# A helical minibinder against a bacterial transcriptional regulator

The target, a bacterial transcriptional regulator (possibly one domain of it): MSEKPIPKPTDSELEILQVLWQHGPSTVRFVNDQLSQKREVGYTTTLKILQLMLDKVLVLREDDSKTHVYRAAVREEETQGLLLDRFVDAAFGGSAMKLVMQALGTRSTSSDELAQIRGLLNEIEQQRRSTSNDSSDEPA

The starting binder, 88 residues long: SADEFMREIREAQEEASAALAEADEEDEEFYSSAALLLKQVRSQARRALSLYRRTGSPAARRRFRRLRVFGLLLIGAFRSQRRRIRAR

Backbone model:
């Protein structure tokens, strides 16, 4: 069996994960209520998606309760990189540089905002120098 | 300020969600990924800010500052690309 990182969540799975990260462990009814605030989503559909997510180990279910409670099995940070890649691919040709250029180059950005962006970049650079372990998992 | 950022990222999230509802198929992935990403960063920022305000935790303050910078970049990129889409 091949070694797998977290499965890539679908949009519907991400919406459910975001409910669970924000509100904590939740019932199918609660998750469905939260999703329904934005658009029509049936209870049965939400249940089926949660069951698929359970099979993929994107969520865990509490087995000791008559009312099933689901919680996220993956961290927000683990999915955030995947979602950022989708965003960058969708409009910026897969180029994070192009994203940054468009964020800064066509709008007025305050000196305070630029300083904060520079600070973040410096922190990331220092962290990468401190954590060399992750570079071994980046194949061409 | 922290409160100004929280208002701004909420507005951008709402803009992305509204645009998704009216988007052509070719733009759906952009708006969908933007809406989901902005919502996620907003949620993370809100929790970090709340923890900082309750506890004074330096780690929570650092996390919020990093999320704010990241969020500002995302908002800017989103609005810039949305303007380009609307100009077509």
């Amino acid at each position: 069996m091949s070694e797998k990182p977290i499965p890539k969540p679908t949009d519907s799975e991400l919406e459910i994960l975001q409910v669970l990260w924000q509100h904590g462990p939740s019932t199918v009814r609660f998750v469905n209520d939260q999703l329904s605030q934005k658009r029509e989503v049936g209870y049965t559909t939400t249940l089926k998606i949660l069951q698929l997510m359970l099979d993929k180990v994107l969520v865990l279910r509490e087995d000791d309760s008559k009312t099933h409670v689901y919680r996220a099995a993956v961290r927000e940070e683990e999915t955030q990189g995947l979602l950022l890649d989708r965003f960058v691919d969708a409009a910026f040709g897969g180029s994070a540089m192009k994203l940054v250029m468009q964020a800064l180059g066509t709008r007025s950005t305050s000196s305070d905002e630029l300083a904060q962006i520079r600070g973040l970049l410096n922190e990331i650079e220092q962290q990468r120098r401190s954590t060399s372990n992750d570079s071994s998992d980046e194949p061409a | 300020s922290a409160d100004e950022f929280m208002r701004e990222i909420r507005e951008a999230q709402e803009e992305a969600s509204a645009a998704l509802a009216e988007a052509d198929e070719e733009d759906e992935e952009f708006y969908s990924s933007a809406a989901l990403l902005l919502k996620q960063v907003r949620s993370q920022a809100r929790r970090a800010l709340s923890l900082y305000r309750r506890t004074g935790s330096p780690a929570a303050r650092r996390r919020f500052r990093r999320l704010r910078v990241f969020g500002l970049l995302l908002i800017g990129a989103f609005r810039s690309q949305r303007r380009r889409i609307r100009a077509r």

The site is mostly helical. Target Leu83, Leu84, Phe87, Phe92 and Leu99 form a hydrophobic patch, bordered by charged residues such as Asp11, Glu76 and Arg86. The binder covers it with helices 2 and 3.

All structures and binding outcomes here are computed predictions, and none comes from an assay. Each mutant is compared with the parent sequence, meaning the best design so far.

## Helix 2 and the hydrophobic patch under helix 3

L36F+R47E is predicted to hurt binding severely. In the parent sequence, binder Leu36 rests against target Asp11, Leu14 and Leu83, and binder Arg47 forms a salt bridge with target Glu76. The mutant cannot be placed reliably. An oversized ring and an acid facing another acid are both plausible causes.

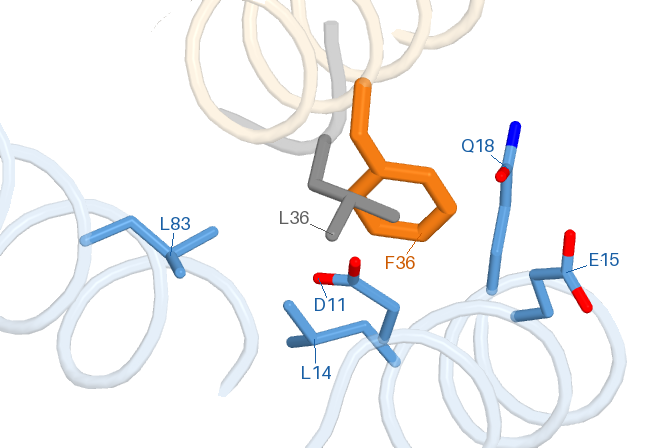
L36F near target Asp11, Leu14, Gln18 and Leu83, with the old side chain gray, the new one orange and target residues blue. Only one of the repeated predictions is pictured each time, with dashes for its possible hydrogen bonds; a bond that most other predictions lack is treated as absent in the text.

L51R+A77G behaves as an improved binder in the prediction, and becomes the parent sequence. Binder position 51 makes no lasting target contact with either side chain. Binder Ala77 presses against target Phe87, Phe92 and Leu99, whereas glycine only grazes them and Ala103. Meanwhile, binder Arg65 replaces Arg66 in a salt bridge with target Glu123. Removing a methyl group may ease a tight fit, but neither edit can be credited separately.

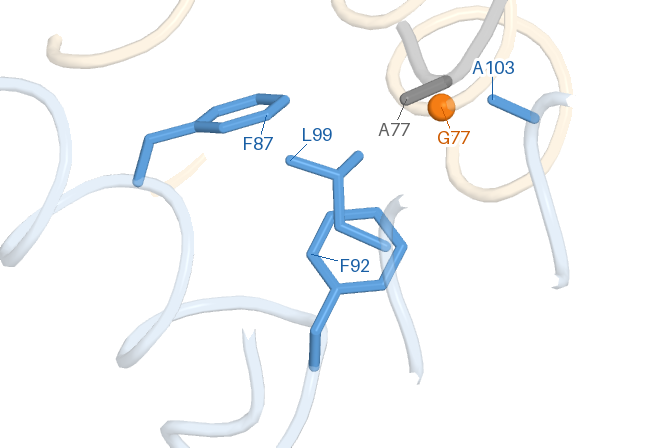
A77G beside target Phe87, Phe92, Leu99 and Ala103.

Carrying R65L+L74R, the binder is predicted to be far weaker than the parent sequence. Binder Arg65 gives up the charge that pairs with target Glu123, and arginine replaces binder Leu74, which lies against target Phe87. No trustworthy complex emerges. Burying a charge in the hydrophobic patch could be costly, as could losing the salt bridge.

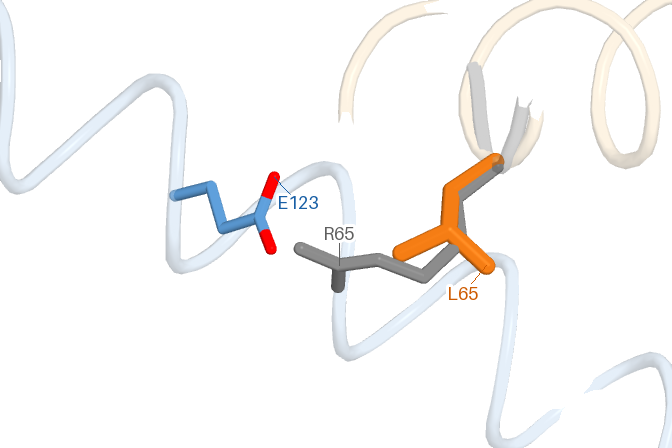
R65L near target Glu123, with the mutant laid onto the earlier design's pose.

The modelled complex with G77F is likely much looser. Binder Gly77 skims target Phe87, Phe92, Leu99 and Ala103, and with phenylalanine there the binder has no dependable placement. This single edit suggests that the helix lies too close to the target to admit a ring, however hydrophobic the surroundings.

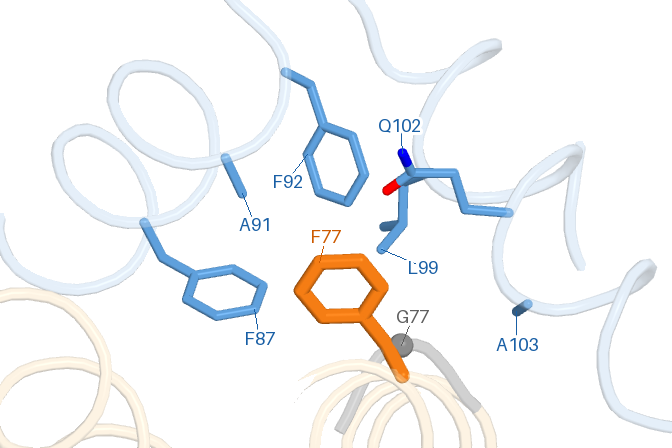
G77F among target Phe87, Ala91, Phe92, Leu99, Gln102 and Ala103.

## Along helix 2, from Glu29 to Gln44

With E29A+Q44K, predicted binding deteriorates sharply. Binder Glu29 forms a salt bridge with target Arg86, while alanine merely brushes target Ala90. Binder Lys44 keeps the glutamine's contact with target Glu76 and its hydrogen bond to target Gln80. The lost charge pair is the more obvious suspect, although the arginine contacts of helix 3 also rearrange.

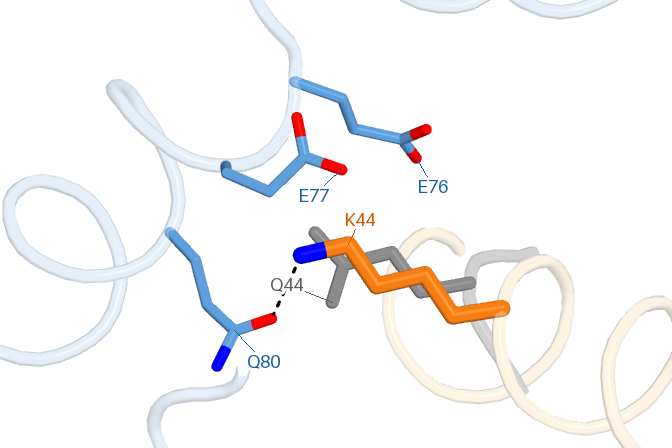
Q44K beside target Glu76, Glu77 and Gln80.

Against the target, Q44K+R66I is predicted to perform far worse than the parent sequence. Binder Gln44 ordinarily meets target Glu76 and Gln80, while binder Arg66 leans on target Leu120 and hydrogen bonds to target Gln127. The mutant's position is too uncertain to interpret. Isoleucine cannot supply that hydrogen bond, but the pair does not reveal which edit is responsible.

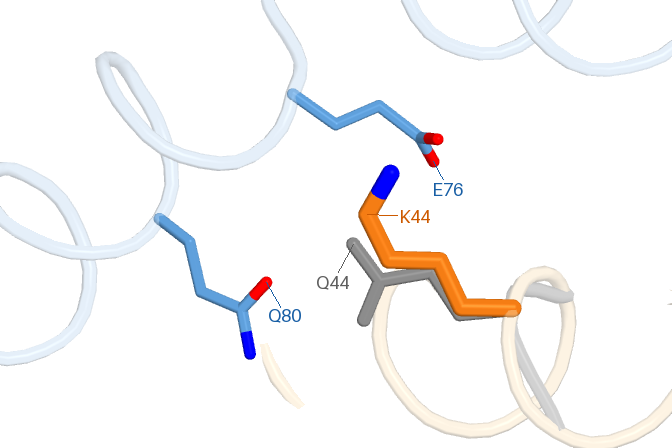
Q44K near target Glu76 and Gln80, with the mutant laid onto the earlier design's pose.

L36M+Q40E neither helps nor hurts predicted binding. Binder Met36 retains the leucine's contacts with target Leu14 and Leu83 and reaches target Pro9 and Thr10. At binder position 40, glutamate trades a hydrogen bond to target Thr79 for one to target Gln18, but sits near the like charge of target Glu76. Gains and penalties may cancel.

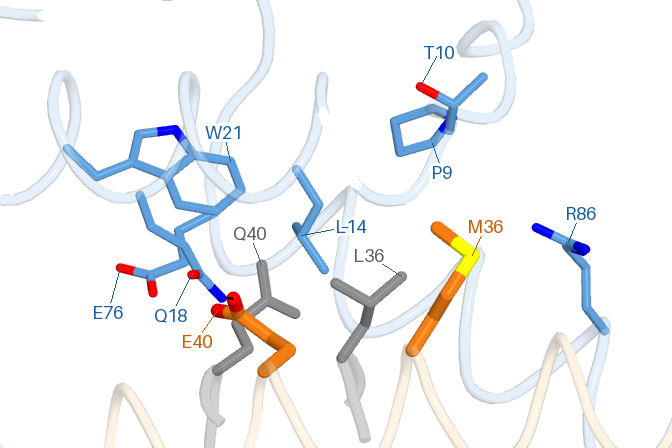
L36M+Q40E with target Pro9, Thr10, Leu14, Gln18, Trp21, Glu76 and Arg86.

Q40L behaves as an improved binder in the prediction, and joins L51R+A77G in the parent sequence. Binder Gln40 hydrogen bonds to target Thr79 and touches target Gln80. Leucine gives up that bond and nestles against target Glu76 and Gln80, while binder Ser80 regains a hydrogen bond to target Gln102. Polar side chains have nonpolar stems, and covering these with leucine may be worth more than the original hydrogen bond.

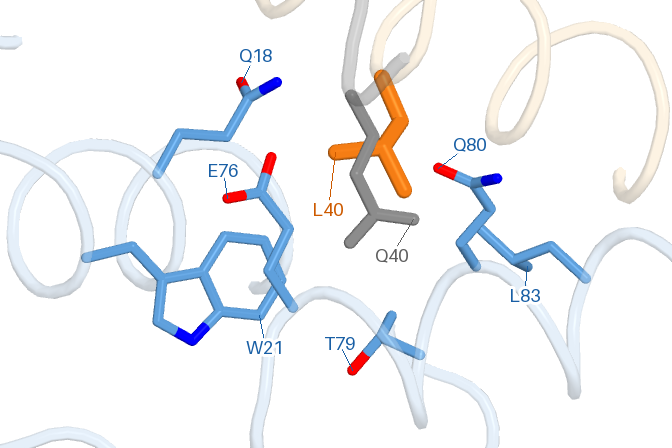
Q40L among target Gln18, Trp21, Glu76, Thr79, Gln80 and Leu83.

## Helix 3 around Leu74

Carrying L74M, the binder is predicted to be no different from the parent sequence. Binder Leu74 touches target Phe87, and the more flexible methionine extends to target Leu84 and Leu99 as well. Touching more of the patch does not automatically improve a design, so leucine stays.

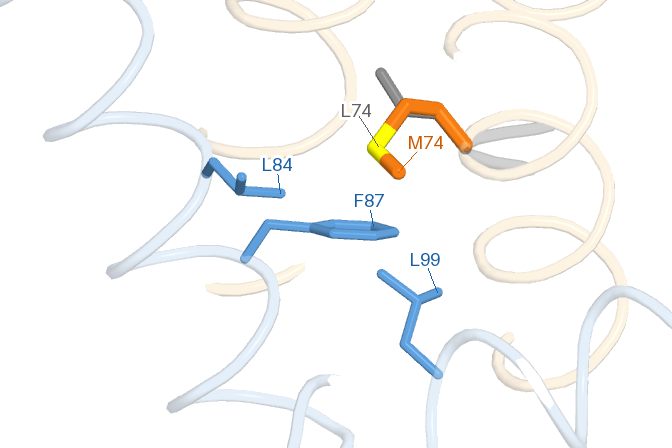
L74M beside target Leu84, Phe87 and Leu99.

The modelled complex with R68Q+L74Y is likely about as tight as before. Binder position 68 has no persistent target contact with either residue. Binder Tyr74 lies against target Leu84 and Leu99 instead of Phe87, while binder Phe70 loses its contact with Leu84. Position 74 appears to accept varied, largely nonpolar side chains.

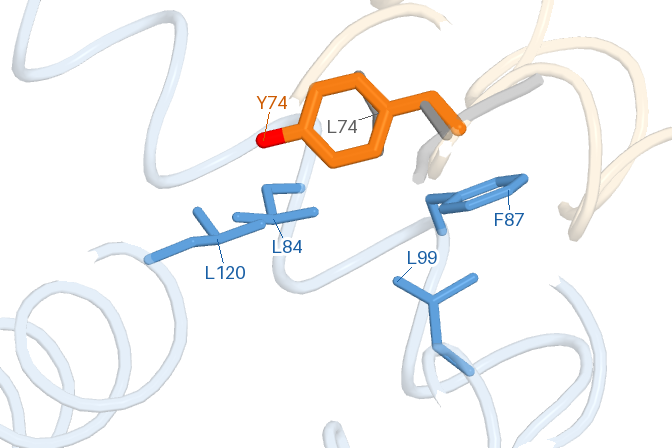
L74Y with target Leu84, Phe87, Leu99 and Leu120.

## Charged and polar positions

With E29K+K39R, predicted binding deteriorates greatly. In the current parent sequence, binder Glu29 pairs with target Lys8 and Arg86, and binder Lys39 pairs with target Asp11 and Glu15. Lys29 makes no stable contact, as one might expect of a base facing bases. Arg39 keeps its charge, yet loses the salt bridges and rests on target Gln18. Either disruption could account for the decline.

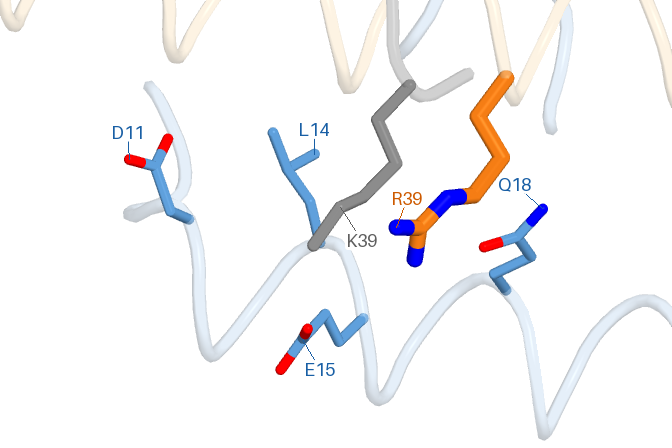
K39R near target Asp11, Leu14, Glu15 and Gln18.

R62N is predicted to perform on par with the parent sequence and is not kept. Neither arginine nor asparagine at binder position 62 holds a contact with the target, so this charge seems to contribute little.

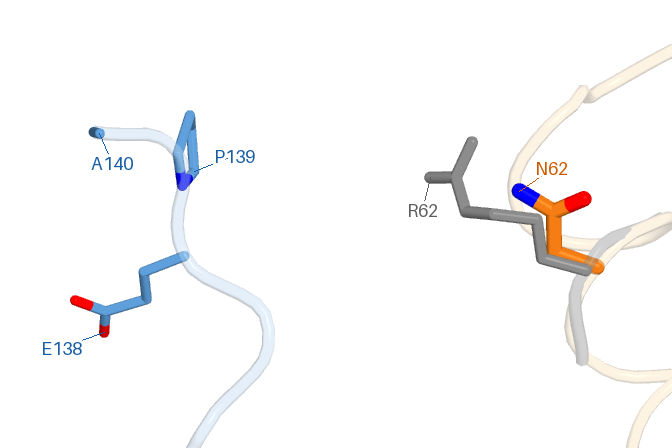
R62N with target Glu138, Pro139 and Ala140.

Q44K alone neither helps nor hurts predicted binding. Binder Lys44 still touches target Glu76 and hydrogen bonds to target Gln80, though it lacks the glutamine's hydrogen bond to Glu76. This shifts suspicion toward E29A and R66I in the earlier pairs, with the caveat that those mutants did not carry Q40L.

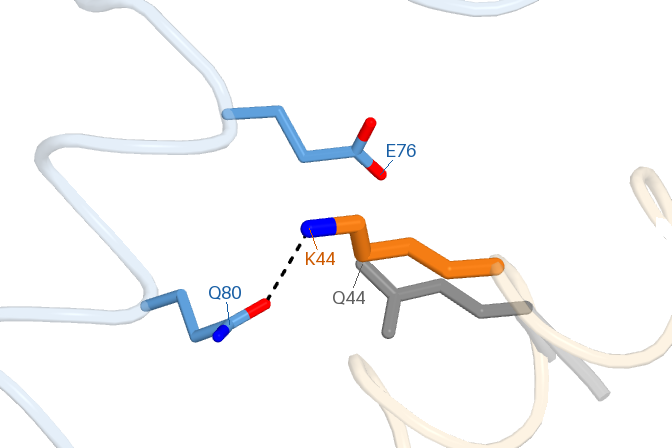
Q44K beside target Glu76 and Gln80.

## The flanks of the hydrophobic patch

L36V+R65K behaves as a badly compromised binder in the prediction. Binder Leu36 spans target Lys8, Asp11, Leu14 and Leu83, but the shorter valine reaches only the leucines. Binder position 65 has no regular target contact in either this parent sequence or the mutant. Valine's reduced reach and lower helix propensity offer the likelier explanation, though the edit is not isolated.

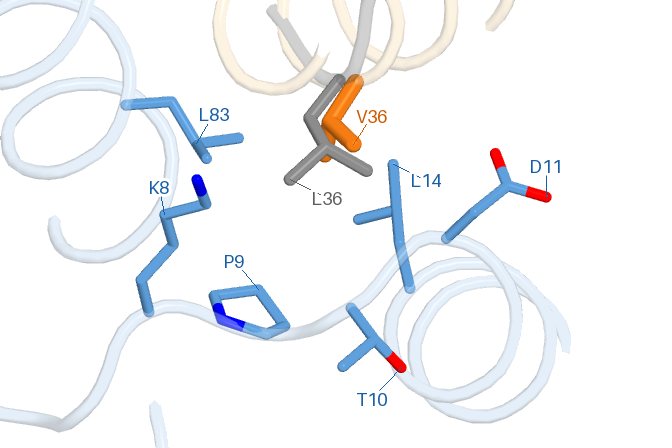
L36V among target Lys8, Pro9, Thr10, Asp11, Leu14 and Leu83.

Carrying L73E+S80F, the binder is predicted to be weaker than the parent sequence. Binder Leu73 sits against target Val100 and Ile117, and binder Ser80 hydrogen bonds to target Gln102. Neither replacement maintains a target contact. Each seems mismatched: an acid faces a nonpolar surface, and a ring stands in for a hydroxyl.

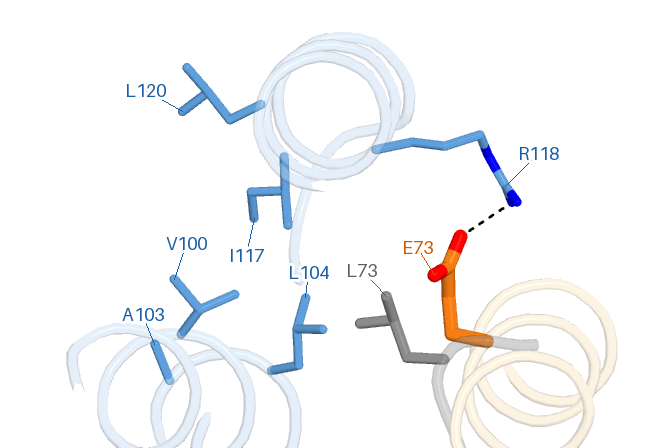
L73E with target Val100, Ala103, Leu104, Ile117, Arg118 and Leu120.

The modelled complex with E29L+R46F is likely looser. Binder Leu29 touches target Ala90 but forfeits the salt bridges to target Lys8 and Arg86. Binder Phe46 removes the arginine's like-charge approach to target Lys38 and gains no lasting contact. Every mutant lacking Glu29 fares worse, which suggests that the acid matters, although each carries a second edit.

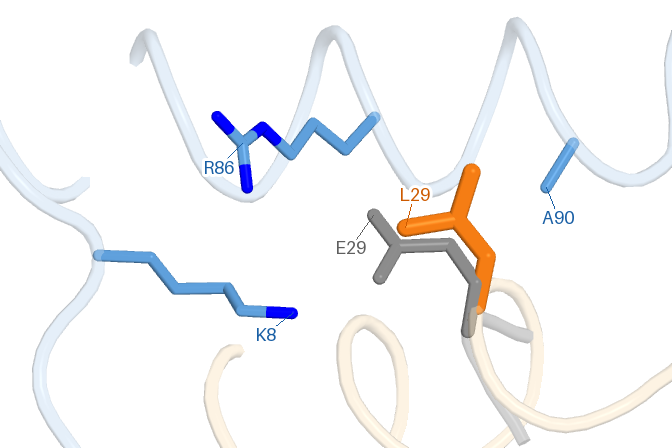
E29L near target Lys8, Arg86 and Ala90.

With L36F+L72D, predicted binding deteriorates steeply. Phenylalanine again replaces binder Leu36 beside target Leu14 and Leu83, and aspartate replaces binder Leu72, which only grazes target Arg107 and Glu113. No convincing binding arrangement is found. Both mutants containing Phe36 share this result, hinting at crowding, but aspartate could also destabilize helix 3.

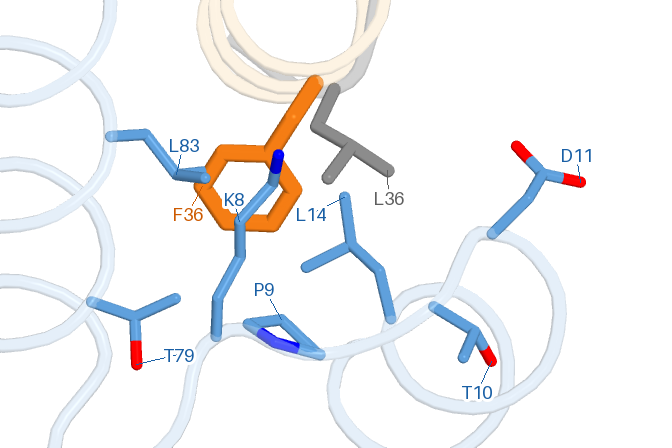
L36F near target Lys8, Asp11, Leu14 and Leu83, with the mutant laid onto the earlier design's pose.

K39P is predicted to perform far worse than the parent sequence. Binder Lys39 bridges to target Asp11 and Glu15 and lies along target Leu14, whereas proline scarcely reaches target Gln18. Binder Glu29, Ser32 and Leu36 also lose hold of target Lys8. Proline removes the charge and a backbone hydrogen bond donor, so lost pairing and a distorted helix may both contribute.

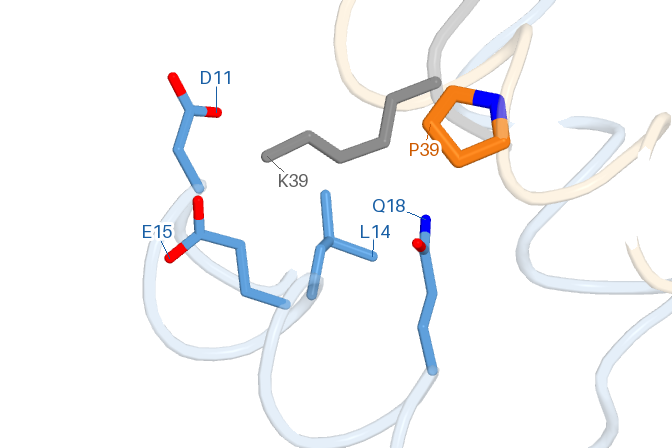
K39P beside target Asp11, Leu14, Glu15 and Gln18.

## The whole interface

The best design carries Q40L+L51R+A77G. It has a confidently modelled interface and is predicted to bind far better than the starting binder.

Its sequence: SADEFMREIREAQEEASAALAEADEEDEEFYSSAALLLKLVRSQARRALSRYRRTGSPAARRRFRRLRVFGLLLIGGFRSQRRRIRAR

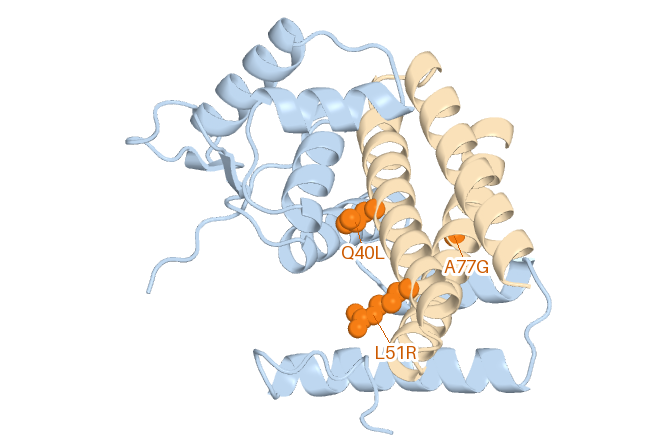
The final complex, with the target pale blue, the binder pale orange and side chains that differ from the start as orange spheres.

The predictions favor a hydrophobic center. Binder Phe30, Ala34, Leu37, Leu74 and Phe78 surround target Phe87, while binder Val69 and Leu73 cover target Ile117. These contacts describe the model, and most are untested by edits. Position 74 tolerates methionine or tyrosine, but nearby position 77 appears to need a very small residue.

On helix 2, the predictions favor leucine at binder position 40, against target Glu76 and Gln80. Position 36 seems to suit leucine or methionine, reaching target Leu14 and Leu83, and position 44 accepts glutamine or lysine.

At the rim, the favored designs have complementary partners: binder Glu29 for target Lys8 and Arg86, binder Lys39 for target Asp11 and Glu15, binder Arg47 for target Glu76, and binder Ser80 for target Gln102.

The clearest things to avoid in the binder, from single edits, are phenylalanine at 77 and proline at 39. Paired edits also argue, less directly, against removing the acid at 29, placing phenylalanine or valine at 36, and introducing charge at the hydrophobic positions 73 and 74.